# Nanobody mutations at a helix and loop surface of a phosphoesterase

The target is a phosphoesterase from a Cryomorphaceae bacterium, possibly a single domain of the full protein. The site combines a helical stretch near its N-terminus with a proline-rich loop near its C-terminus, and the binder is a nanobody of 114 residues. All structures and outcomes here are model predictions, so experiments might show different effects on binding.

Target sequence: MLLDKRPLILTLKLNPEAELFFNKLREEYFPPERNYLKAHLTLFHALPGEQLSEIQSGLKEIAGKTIPFQLKPESWKAIGKGVAFILDCPELISLHQQLQSRWTSHLTRQDAQKLWPQITIQNKVSLEEARITMDKIKDLRPPPIQGIGFNLFYYDNGPWEFIESYFFP

Starting nanobody: QVQLVESGGGLVQAGGSLRLSCAASGSISDINFIGWYRQAPGKQRELVAAIISADIIIYADSVKGRFTLSRDNAKNTVYLQMNSLKPEDTAVYYCNVDPTRSYWGQGTQVTVSS

Residues are numbered sequentially along each chain, without an antibody numbering scheme. Each trial makes one mutation in the best design so far and is compared with that design.

## The central contacts of CDR1 and CDR2

The first trial, S53T in CDR2, ranks lower than the starting design. The binder's Ser53 hydrogen-bonds to the backbone of target Arg141, whereas threonine only grazes Leu140 and Arg141. The binder's Asn32 also loses its hold on Arg141. A branch so near the main chain may fit poorly against this loop.

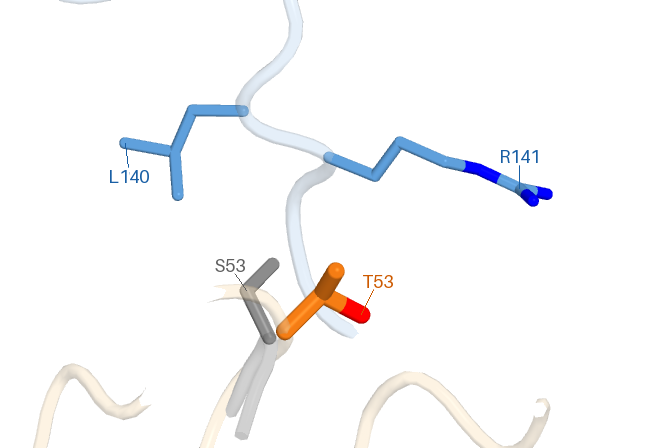
S53T beside target Leu140 and Arg141, with the old side chain in gray, the new one in orange and target residues in blue. The close-ups each come from a single predicted structure, whose polar contacts are dashed; only those that persist from model to model count as bonds in the text.

F33H, in CDR1, is predicted to be deleterious. Phenylalanine spans both parts of the site, resting on target Glu17, Pro143 and Pro144. Histidine keeps the prolines but loses Glu17, and new contacts elsewhere do not compensate. The larger, less polar ring probably bridges the gap better.

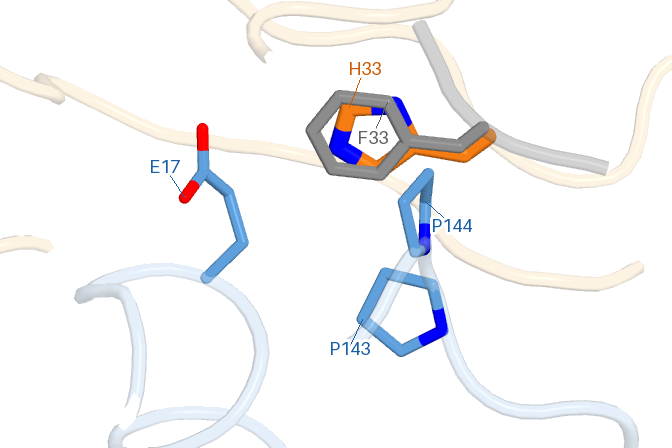
F33H with target Glu17, Pro143 and Pro144.

With I52K in CDR2, the modelled interface deteriorates sharply. Isoleucine lies against target Phe21 and Pro143, while the lysine variant has no reliable placement on the target. Burying a charge between these nonpolar rings is likely to be costly.

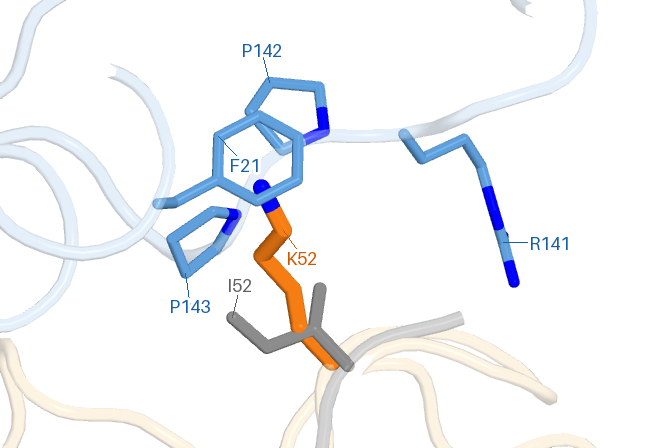
I52K laid onto the earlier design's pose, with target Phe21, Arg141, Pro142 and Pro143.

S53D ranks higher and is carried forward. Aspartate retains serine's hydrogen bond to the backbone of target Arg141, adds a salt bridge to its side chain, and packs against both Leu140 and Arg141. Binder Asn32 gives up its hydrogen bond to Arg141, while binder Leu47, Ile57 and Ile58 gain contacts along the helix. A short acidic side chain appears well matched to the arginine's backbone and charge.

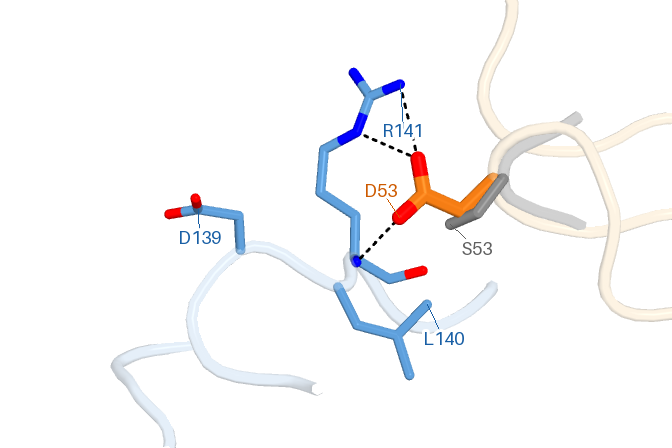
S53D with target Asp139, Leu140 and Arg141.

## CDR3 and CDR1 along the target loop

T100K, in CDR3, is predicted to be strongly deleterious. In the best design so far, threonine sits against target Gln146; with lysine, the complex cannot be modelled with confidence. The long, charged chain may be hard to accommodate, although one lost contact hardly explains so large an effect.

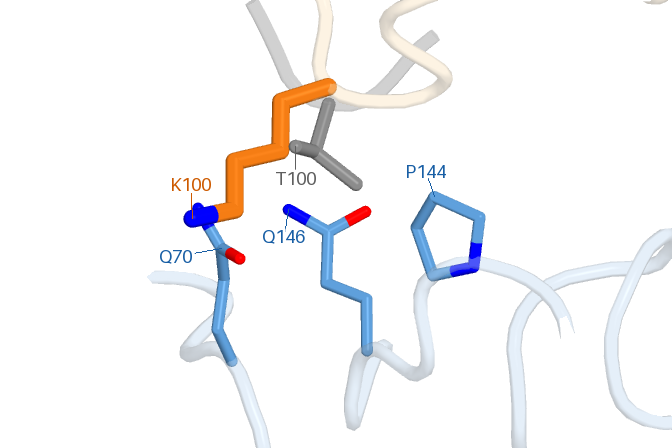
T100K laid onto the earlier design's pose, with target Gln70, Pro144 and Gln146.

The CDR1 mutation N32Y ranks lower. Asparagine leans on target Arg141 and hydrogen-bonds to the backbone of Pro142. Tyrosine keeps these interactions, adds a backbone hydrogen bond at Arg141 and packs on Pro142 and Pro143. However, binder Ile52 loses its packing on Pro142, and Asp53 its packing on Arg141. The ring may gain its contacts at the expense of its neighbours.

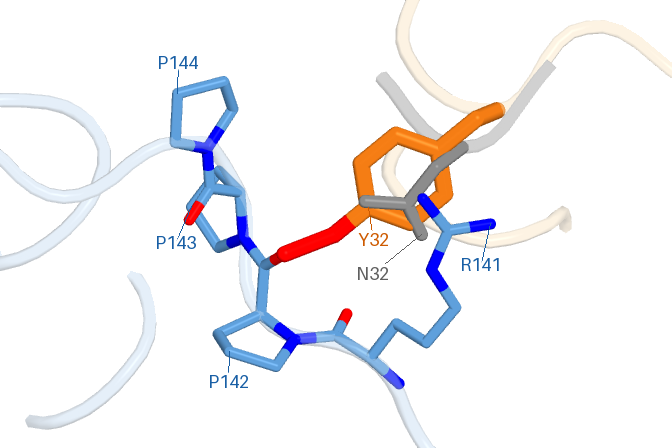
N32Y with target Arg141, Pro142, Pro143 and Pro144.

The modelled interface deteriorates greatly with D30Y, also in CDR1. Aspartate only brushes target Arg141, tyrosine makes no lasting contact, and binder Ile58 comes away from target Glu17. These small changes do not account for the size of the drop. One possibility is that a negative charge near Arg141 helps even without close contact.

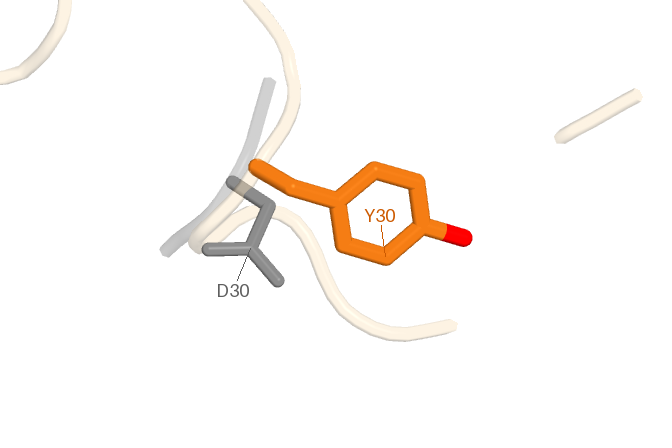
D30Y, with no target residue close enough to be drawn.

## CDR2 across the helix and loop

Y59W is predicted to be neutral and is not kept. Both tyrosine and tryptophan make only glancing contact with target Leu20, and binder Leu47 loses its contact with Pro16. Position 59 seems too peripheral for a larger ring to matter.

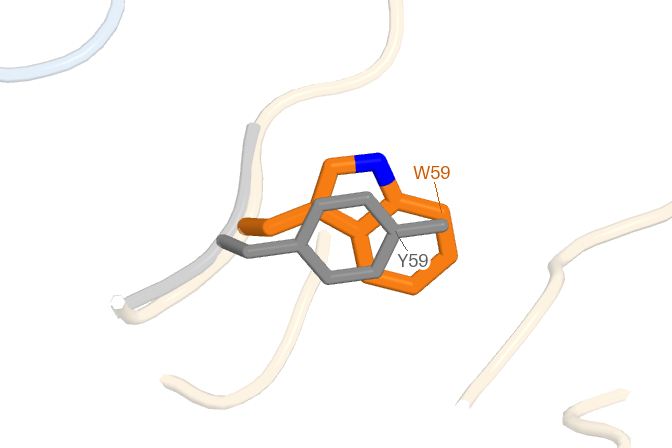
Y59W, with no target residue near enough to be shown.

D53F ranks far lower. It removes the carboxylate that pairs with target Arg141, and the model finds no dependable arrangement of the two proteins. Phenylalanine can supply neither the salt bridge nor a side-chain hydrogen bond, and its bulk may crowd the loop.

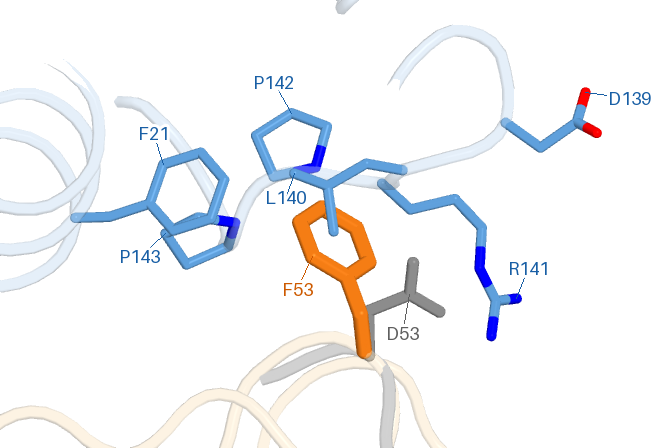
D53F laid onto the earlier design's pose, with target Phe21 and the loop from Asp139 to Pro143.

A large deterioration of the modelled interface follows I56P. Isoleucine connects target Phe21 and Lys24 in the helix with Leu140 in the loop, whereas the proline variant's docking is uncertain. Proline offers less nonpolar reach and restricts the backbone, so it may also distort CDR2.

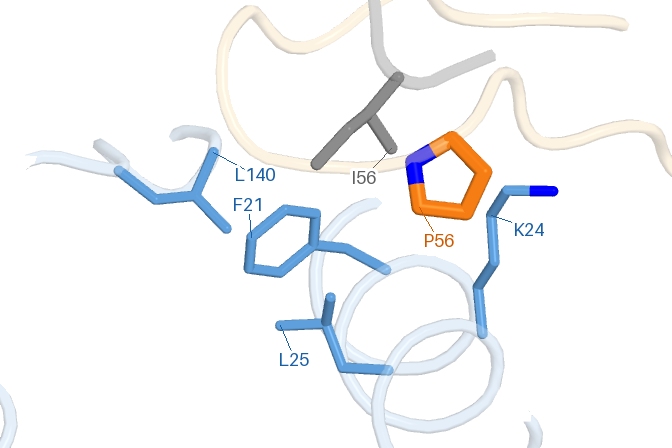
I56P laid onto the earlier design's pose, with target Phe21, Lys24, Leu25 and Leu140.

For I58F, the predicted effect is strongly deleterious. Isoleucine lies along target Glu17, Leu20 and Lys24, but no convincing complex emerges with phenylalanine. There is probably too little room for a rigid ring against the helix.

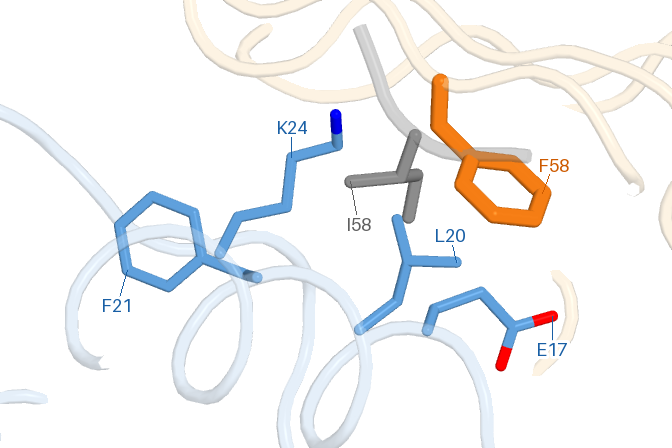
I58F with target Glu17, Leu20, Phe21 and Lys24.

D53E ranks much lower. Glutamate reproduces aspartate's packing on target Leu140 and Arg141, its backbone hydrogen bond and its salt bridge. The only contact lost is between binder Ile52 and target Pro142, which leaves the result largely unexplained. The extra methylene may add strain or flexibility where a short side chain fits best.

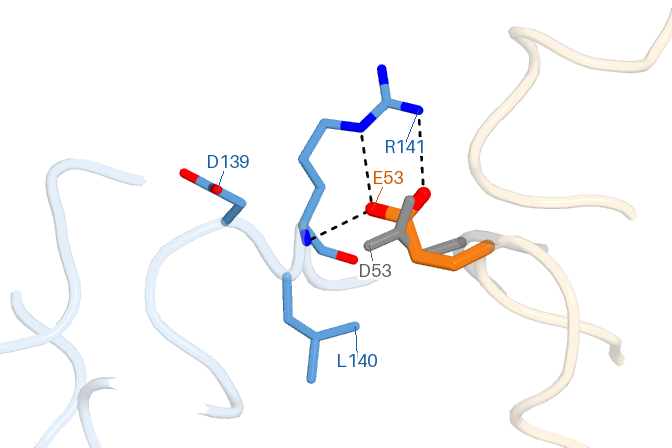
D53E with target Asp139, Leu140 and Arg141.

With I52Y the modelled interface improves, and this mutation joins S53D in the best design so far. Tyrosine keeps isoleucine's packing on target Phe21 and Pro143, gives up Pro142, and reaches Glu17, both packing on it and hydrogen-bonding to its backbone. The backbone of binder Asp30 gains a hydrogen bond to Arg141, and binder Asp98 meets Pro144, although Leu47, Ile56 and Ile57 lose some helix contacts. Unlike lysine, tyrosine offers a broad uncharged face with a polar tip, which plausibly suits nonpolar rings bordered by accessible backbone.

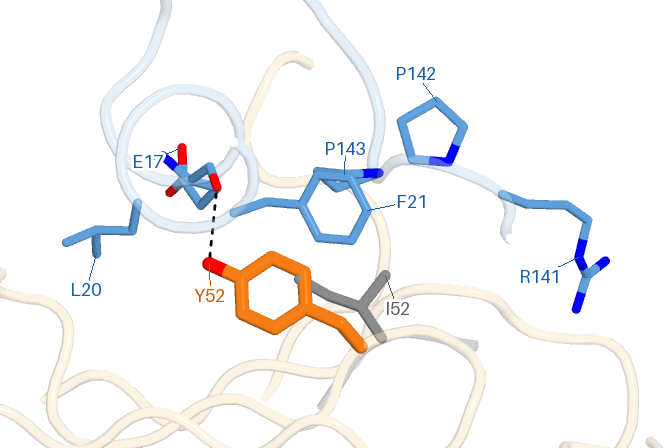
I52Y with target Glu17, Leu20, Phe21, Arg141, Pro142 and Pro143.

## CDR1 at the loop and CDR2 at the helix

N32L is predicted to be highly deleterious. Asparagine packs on target Arg141 and hydrogen-bonds to the backbone of Pro142; with leucine, the nanobody's position becomes uncertain. Leucine is similar in size but has no polar group. Together with the milder penalty for tyrosine, this suggests that hydrogen bonding matters here and that compactness also helps.

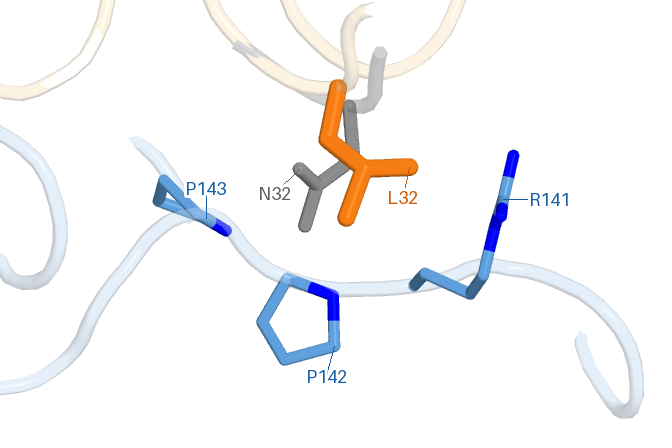
N32L with target Arg141, Pro142 and Pro143.

I58A ranks higher and is retained. Alanine still contacts target Leu20 and Lys24, as isoleucine does. Binder Leu47 now reaches Leu20, Tyr52 gains a hydrogen bond to the backbone of Phe21, and framework Lys64 forms a salt bridge with target Glu27, while Phe33 loses Pro144. A smaller side chain may let the nanobody settle against the helix, consistent with the poor result for phenylalanine.

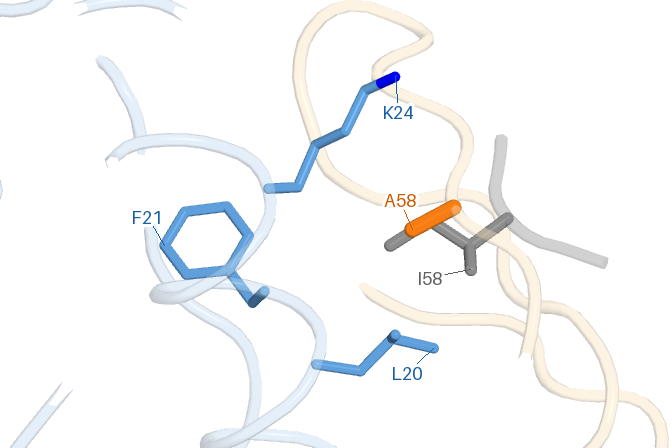
I58A with target Leu20, Phe21 and Lys24.

## The interface as a whole

The best design overall is I52Y/S53D/I58A. It ranks far higher than the starting nanobody, and its interface is predicted with confidence.

Final nanobody: QVQLVESGGGLVQAGGSLRLSCAASGSISDINFIGWYRQAPGKQRELVAAIYDADIIAYADSVKGRFTLSRDNAKNTVYLQMNSLKPEDTAVYYCNVDPTRSYWGQGTQVTVSS

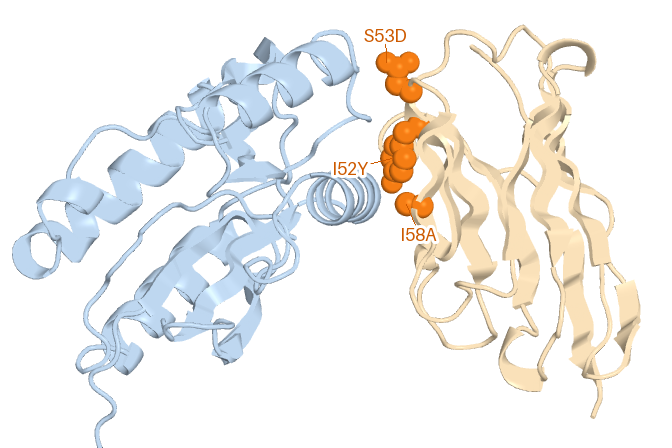
The final complex, with the target in pale blue, the binder in pale orange and the side chains that differ from the start as orange spheres.

At the target loop, the predictions favor compact polar and acidic side chains. Binder Asp53 and Asp30 both form salt bridges with Arg141 in the final model, and Asn32 hydrogen-bonds to the backbone of Pro142. Between loop and helix, they favor uncharged side chains with broad packing surfaces: binder Tyr52 against Phe21 and Pro143, Phe33 across Glu17 and Pro143, and Ile56 on Leu140.

Along the helix, a small residue is preferred at binder position 58, and framework Tyr37, Leu47 and Lys64 extend the interface, though these three are untested by mutation. At the CDR3 edge, threonine is preferred to lysine at position 100.

The predictions argue against lysine at binder position 52, histidine at 33, proline at 56, leucine at 32, and large rings at 30, 32, 53 or 58. At position 53 even threonine and glutamate are disfavored, so the side chain there appears to need a short, compact fit as well as a negative charge.